User: What surface of bile acid 7-alpha dehydratase does this minibinder cover?

Target: MTLIESLEARVRRLEDADAIRRLKARYFTCCDRKDPQGMRDCFAPGLVHIDYGRIGTFDTRDALVDVFTQLGCHPYIVEMHHGVNPAIDVLDDTHARGTWGLHYQMIDTNARTLTQLGAYYDDEYRKVDGEWKIAGTRCVVTSTLSARYEGDAPGVLFAGVQPPAA

Starting design: GYPLKITRKVLSYLINNMFPDKPEAAAELIRLAEDGSPESREEFRRLAEKLMDELPENGFIRTFFVPHGVEVIPDN

Modelled complex:
């Protein structure tokens, strides 16, 4: 392998990692901006593994989008997804994995609730037709504070740690 | 405010995933949501809150379903 070929391979791995970071950010943006088709396009077609704990496990992107559309895709569900601390490992030309922290806030203006939530992601990525896609994702909630803000002062509805499933 | 409108398919999926070890309670929650009367909506809330006290890792139902209430709509 020549020096130029070695450098090109290293640059491709850096470009792949950057593309994957952009992919995850696009996923979060689609969630926050209520774009179910954009969310769908972040995932690989066919069989995937999506493990969102209590929300459920999903074997296809359309199954997840169904839940998002009905529960989350409303103007009164005001969400913020901030992915933090990415660690991306590009394994080969078409496979990668990553971990992310999540800082999440949801304001429900209909129910007048606020939820703050911490989590981490364990992700698998696959390059499909030249584009990186999410092929597996597991979200593990590590903290939740939920409160109602109707009335003179907020009342706590829930506070706790959501341990990983065994 | 107004209730969370949800198809039976998605509601059943979520409730059964939240309470895999309590299929009779899960079925009762689904039945109450489908009935939709004021009495059934209150009983849904009461049963959901009881189940949350027993299974605190299921805070999702307390965060979404209890504050809104649930209205079952036809599948598309």
């Amino acid at each position: 392998m020549t020096l130029i070929e070695s450098l090109e391979a290293r640059v491709r791995r850096l470009e792949d990692a950057d593309a994957i970071r952009r992919l995850k950010a696009r996923y979060f943006t689609c969630c926050d901006r209520k774009d179910p088709q954009g969310m769908r396009d972040c995932f690989a077609p066919g069989l995937v593994h999506i493990d969102y704990g209590r929300i459920g496990t999903f074997d296809t992107r359309d199954a997840l989008v169904d839940v998002f559309t009905q529960l989350g895709c409303h103007p009164y569900i005001v969400e913020m997804h901030h992915g933090v601390n990415p660690a991306i490992d590009v394994l080969d030309d078409t496979h990668a994995r990553g971990t992310w922290g999540l800082h999440y806030q949801m304001i429900d203006t209909n129910a007048r609730t606020l939820t703050q939530l911490g989590a981490y992601y364990d992700d698998e990525y696959r390059k499909v037709d030249g584009e990186w896609k999410i092929a597996g994702t597991r979200c593990v909630v590590t903290s939740t504070l939920s409160a109602r803000y109707e009335g003179d002062a907020p009342g706590v509805l829930f506070a706790g740690v959501q341990p990983p499933a065994a | 405010g107004y209730p969370l409108k949800i198809t039976r398919k998605v509601l059943s999926y979520l409730i059964n995933n939240m309470f895999p070890d309590k299929p009779e309670a899960a079925a009762e929650l689904i039945r109450l949501a489908e009935d939709g009367s004021p009495e059934s909506r209150e009983e849904f809330r009461r049963l959901a809150e009881k189940l949350m006290d027993e299974l605190p890792e299921n805070g999702f139902i307390r965060t979404f379903f209890v504050p809104h209430g649930v209205e079952v709509i036809p599948d598309n």

Expert: It spans the target's helix bearing Val67, Gln70 and Leu71, the stretch from Arg54 to Phe58, and a patch around Ile77, Met106 and Asn110. The binder meets these mainly with its first strand and its first and fourth helices. The structures are modelled, and every effect on binding is judged from a computed interface, with nothing measured. Each design is compared with the template, the best one up to that point.

User: What does G1S+T7Y do to the binder?

Expert: It is predicted to impair binding severely, and the complex cannot be modelled reliably. The binder's loop residue Thr7 hydrogen-bonds to target Gln70 through both backbone and side chain, while Gly1 only grazes target Asn110. A bulky tyrosine may disrupt the Gln70 pairing, though neither swap is tested alone.

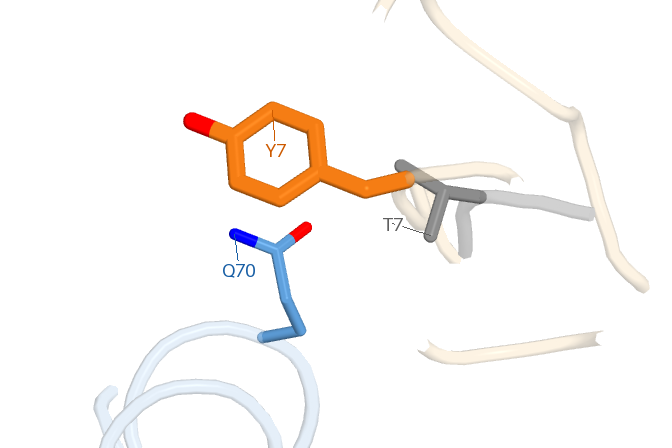
T7Y beside target Gln70, with the old side chain gray, the new one orange and target residues blue. These views use one predicted model apiece and draw its polar contacts as dashes; the text follows the consensus of the predictions, so the two can differ.

User: And T7Q+F60N+F64P?

Expert: The predicted effect is strongly negative, with no dependable placement of the binder. Besides changing Thr7, this removes two rings from the fourth helix: Phe60 rests against target Ile55 and Leu71, and Phe64 against target Ile77 and Met106. Asparagine is a poor match for such greasy partners, and proline may distort the helix.

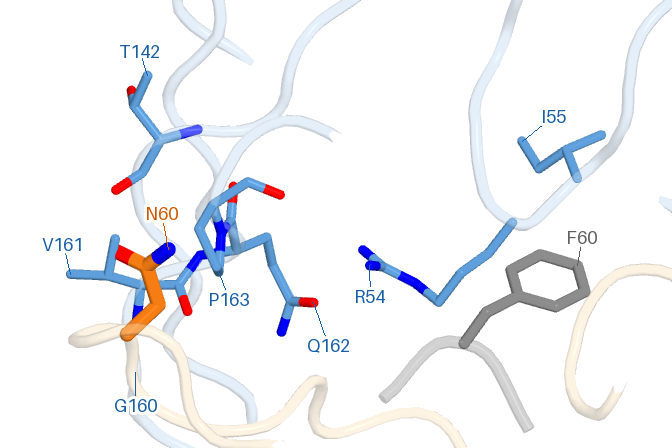
F60N laid onto the earlier design's pose, near target Arg54, Ile55 and Gly160 to Pro163.

User: How does K5L+R62E fare?

Expert: It underperforms in silico. Binder position 5, in the first strand, skims target Gln70 with either side chain. Arg62 in the fourth helix brushes target Leu157 and Phe158, and glutamate loses that touch. Binder Lys9 even gains a salt bridge to target Asp66, so the contacts leave the decline largely unexplained.

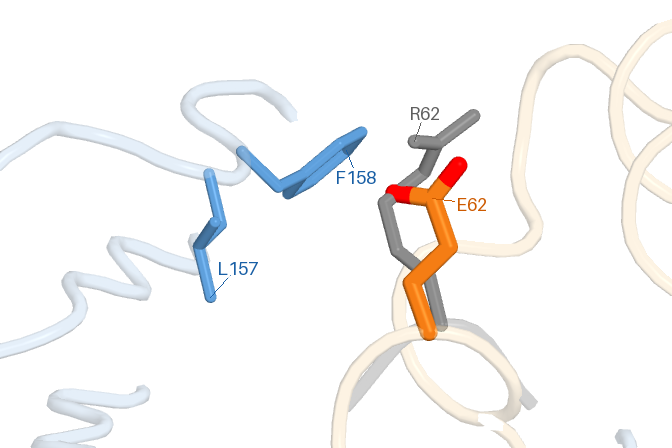
R62E with target Leu157 and Phe158.

User: What about G1T+P56S?

Expert: Predicted binding is essentially unchanged, so the template stays. At the binder's tip, Thr1 settles against target Asn110, while Ser56 gives up the loop proline's faint contact with target Phe158. Small gains and losses at the rim may cancel.

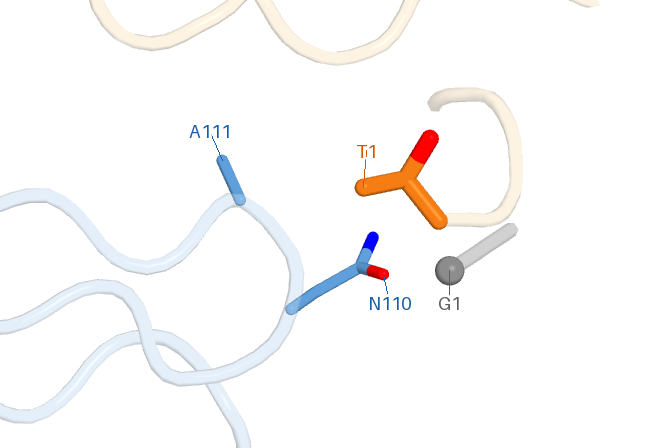
G1T with target Asn110 and Ala111.

User: What happens with Y13H+N17D?

Expert: The modelled interface improves, and this becomes the template. Both swaps are in the binder's first helix. His13 keeps tyrosine's hydrogen bond to the backbone of target Thr57 and its contact with Phe58, but leaves Gly56. Asp17 now lies against that glycine and also bonds to the Thr57 backbone, where asparagine made only glancing contacts. Compact polar groups seem to suit this exposed strand, though the credit belongs to the pair.

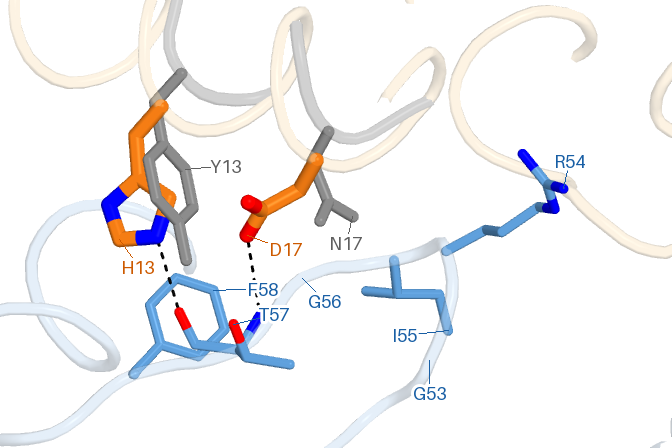
Y13H+N17D along target Gly53 to Phe58.

User: And I61W?

Expert: It is computed to be favorable and is carried forward. Ile61, in the binder's fourth helix, has no lasting contact with the target. Tryptophan reaches target Ile55, Val67 and Leu71 and hydrogen-bonds to the Ile55 backbone. Its broad ring with an NH donor plausibly suits a hydrophobic site beside a free carbonyl. Binder Phe60 also trades target Leu71 for Tyr104.

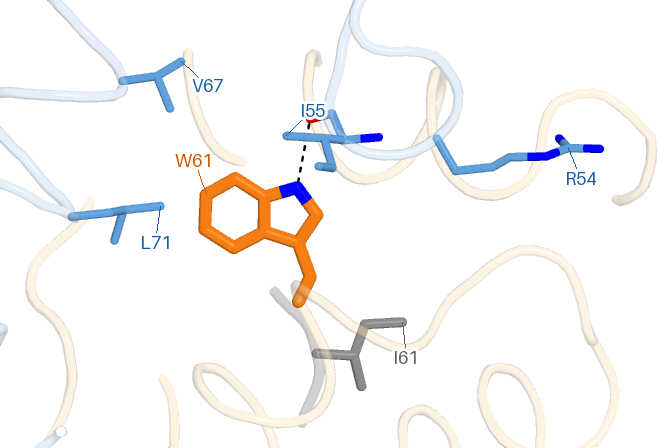
I61W among target Arg54, Ile55, Val67 and Leu71.

User: What does Y2P do?

Expert: The modelled interface deteriorates sharply. The binder's Tyr2 only grazes target Asn110 in this template, and proline loses even that. Farther away, binder Leu4 leaves target Leu71, and binder Pro20 leaves target Arg54. Proline may alter how the chain enters the first strand, since the local loss seems too small an explanation.

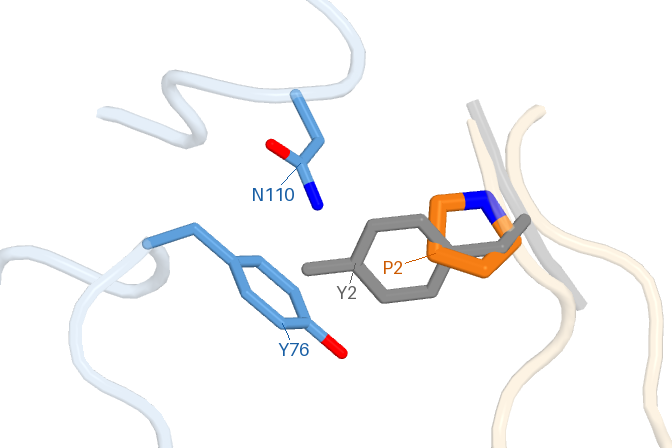
Y2P near target Tyr76 and Asn110.

User: How about I6N+V10T?

Expert: This is computed to be highly unfavorable, and no trustworthy binding arrangement emerges. Ile6 in the binder's strand covers target Leu71, and Val10 in its first helix sits against target Val67 and Gln70. Both swaps put polar groups into largely hydrophobic contacts, probably costing burial.

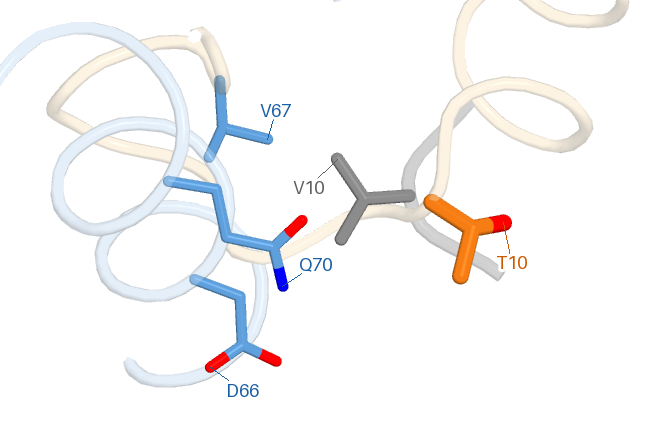
V10T laid onto the earlier design's pose, beside target Asp66, Val67 and Gln70.

User: And H13K+W61F?

Expert: It underperforms by a wide margin in silico. Binder Lys13 preserves histidine's contacts with target Thr57 and Phe58, but Phe61 retains none of tryptophan's. Phenylalanine is smaller and lacks the NH, which makes it the likelier cause, although the swaps come together.

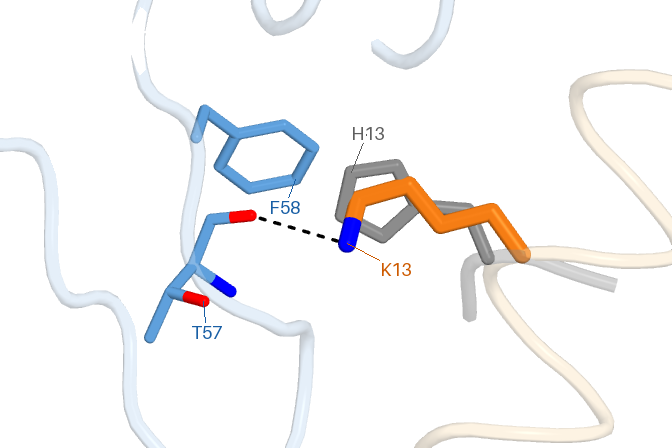
H13K with target Thr57 and Phe58.

User: What does Y2P+T63A give?

Expert: The predicted effect is negative. Binder Pro2 still skims target Asn110, and position 63 in the fourth helix stays in light contact around target Met106 and Thr115. The contacts explain neither the decline nor why it is milder than with Y2P alone.

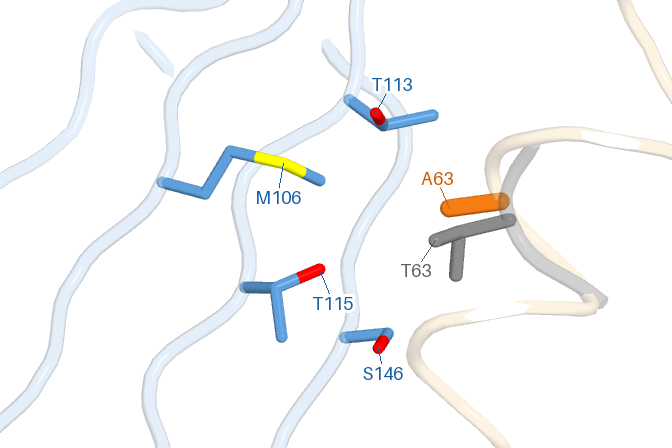
T63A near target Met106, Thr113, Thr115 and Ser146.

User: What about D17Y+P56H+E57Q?

Expert: It is predicted to impair binding greatly, and the binder shifts. Tyr17 exchanges aspartate's hydrogen bonds to target Thr57 for one to the Gly53 backbone, and binder His13 also lets go of Thr57. In the binder's loop, Gln57 loses glutamate's salt bridge to target Arg54 and backbone bond to Gln162, while position 56 stays out of contact. The large tyrosine may push the helix out of register, but its role is not isolated.

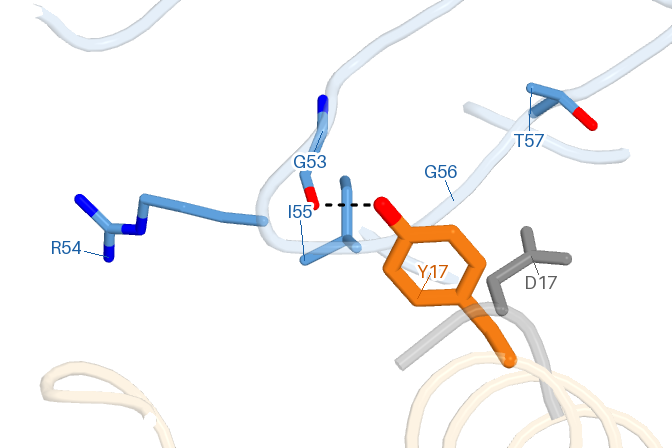
D17Y along target Gly53 to Thr57.

User: How does V10I fare?

Expert: The predicted effect is heavily negative. The binder's Ile10 keeps valine's contacts with target Val67 and Gln70 and adds Asp66. No lost contact accounts for this; the extra carbon may crowd a snug site against the target's helix.

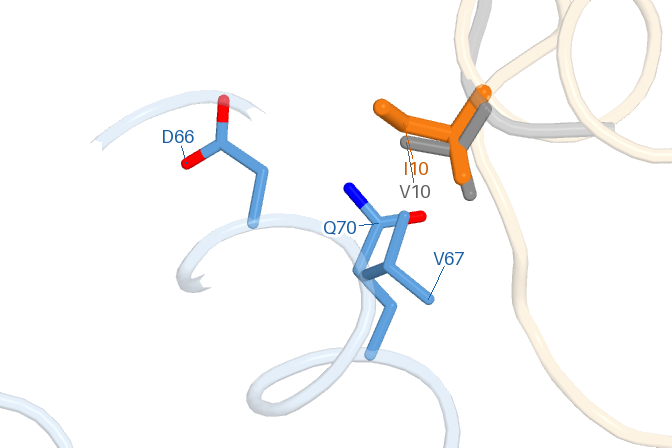
V10I against target Asp66, Val67 and Gln70.

User: And I6P?

Expert: The modelled interface deteriorates markedly. Proline still meets target Leu71, but binder Trp61 loses its bond to the target's Ile55 backbone and its contact with Val67. Proline lacks a backbone NH and fits strands poorly, so a local distortion may spread across the interface.

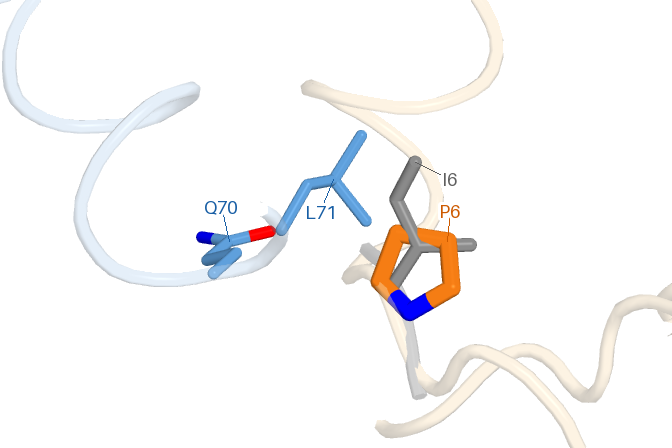
I6P beside target Gln70 and Leu71.

User: What happens with D17L+W61F+P67I?

Expert: It is computed to be very unfavorable. Binder Leu17 stays against target Gly56, but its side chain cannot hydrogen-bond to Thr57, and Phe61 again makes no stable contact. Ile67, in the fourth helix, keeps target Ala111 and adds Arg148, apparently too little to compensate.

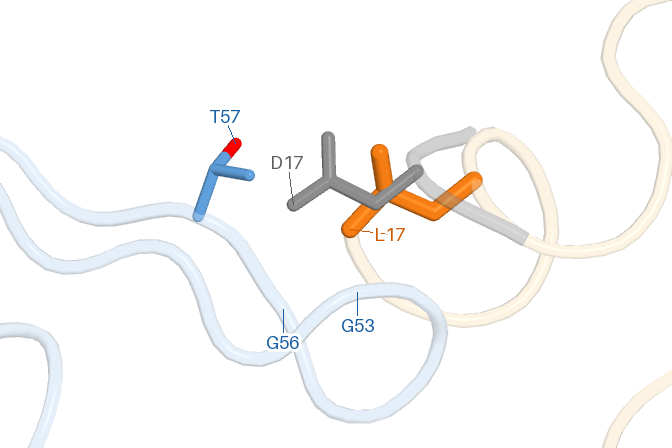
D17L with target Gly53, Gly56 and Thr57.

User: How about L55I+E57V+F64M?

Expert: This outperforms the template in silico and replaces it. In the binder's loop, Ile55 leans on target Arg54, which leucine only brushed. Val57 gives up the Arg54 salt bridge but nestles against target Val141, Gly160 and Gln162, and its backbone bonds to Thr144. In the fourth helix, Met64 keeps phenylalanine's contacts with target Ile77 and Met106 and adds Leu71. Closer nonpolar fit may outweigh the lost charge pair, though no swap can be credited alone.

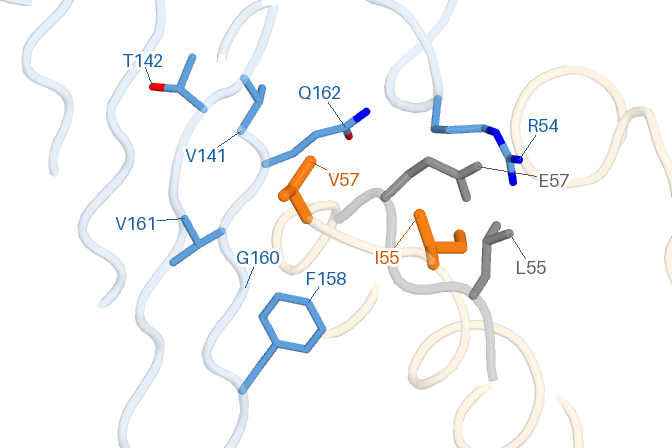
E57V+L55I near target Arg54, Val141, Thr142, Phe158 and Gly160 to Gln162.

User: And M18E+V57L+N58I?

Expert: Predicted binding suffers a large drop. Binder Glu18, in the first helix, keeps methionine's backbone bond to target Arg54, and Ile58 in the loop gains firm contact with target Thr144 and Phe158. However, Leu57 abandons valine's site for Arg54, and Trp61 loses target Ile55 and Val67. A rearranged loop may be unseating the tryptophan.

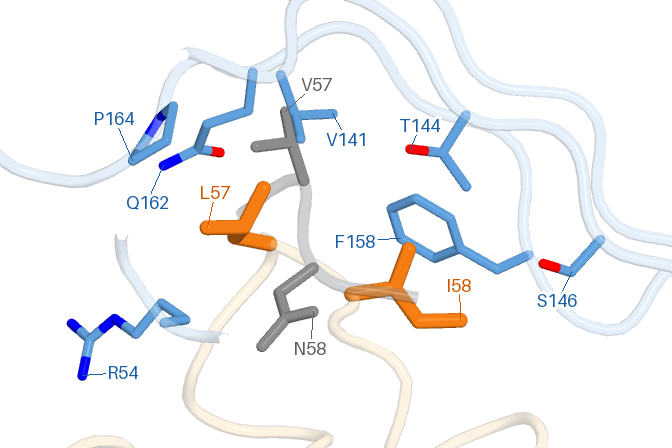
V57L+N58I near target Arg54, Val141, Thr144, Ser146, Phe158 and Gln162.

User: What does I55N+T63A do?

Expert: It is predicted to impair binding. The binder's Asn55 loses isoleucine's contact with target Arg54, and nearby Val57 loses target Gln162 and its bond to Thr144. Ala63 remains marginal, much like threonine. A hydrophobic residue at 55 may help hold the loop, though that swap is not tested alone.

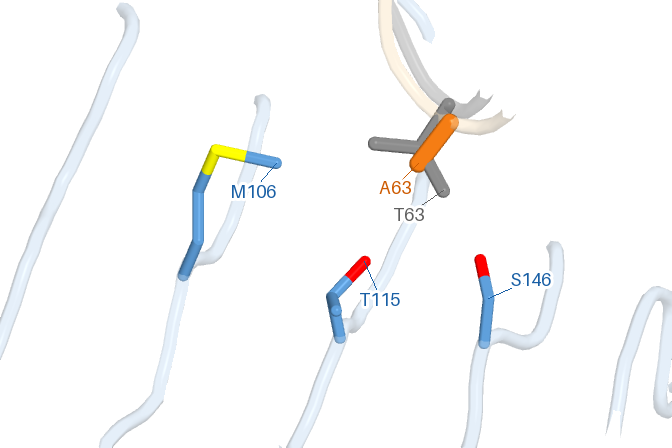
T63A near target Met106, Thr115 and Ser146.

User: Which design is best overall, and what does this target want?

Expert: The best carries Y13H+N17D+L55I+E57V+I61W+F64M. It far outperforms the start in silico, and its interface is modelled with confidence.

Final design: GYPLKITRKVLSHLINDMFPDKPEAAAELIRLAEDGSPESREEFRRLAEKLMDEIPVNGFWRTMFVPHGVEVIPDN

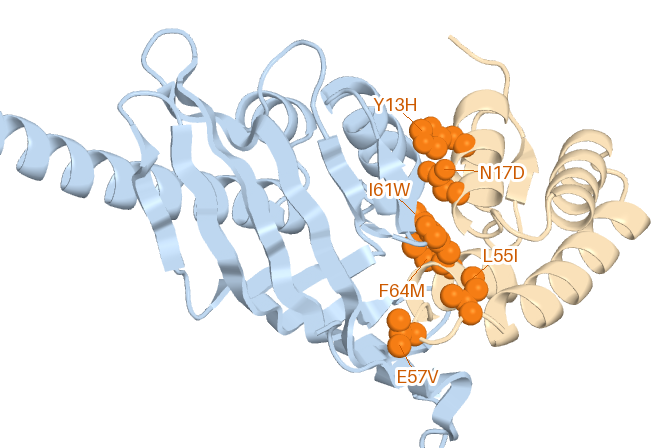
The whole final complex, with the target pale blue, the binder pale orange and side chains that differ from the start as orange spheres.

The predictions favor hydrophobic cover for the target's Ile55, Val67 and Leu71. On the binder, that means tryptophan at 61, which also bonds to the target's backbone, with isoleucine at 6 and valine at 10. Binder Phe60 and Met64 extend the cover toward target Met106.

Around that core, they favor keeping binder Thr7 at target Gln70, and compact hydrogen-bonding side chains, His13 and Asp17, along the backbone of target Thr57. In the binder's loop, branched Ile55 and Val57 suit target Arg54 and the Val141 patch respectively. Support for these choices comes from combined swaps.

The clearest things to avoid, by these predictions, are proline at binder positions 2 or 6 and isoleucine at 10. Designs with phenylalanine at 61, tyrosine or leucine at 17, or polar replacements in the hydrophobic contacts also fare poorly, though always alongside other swaps.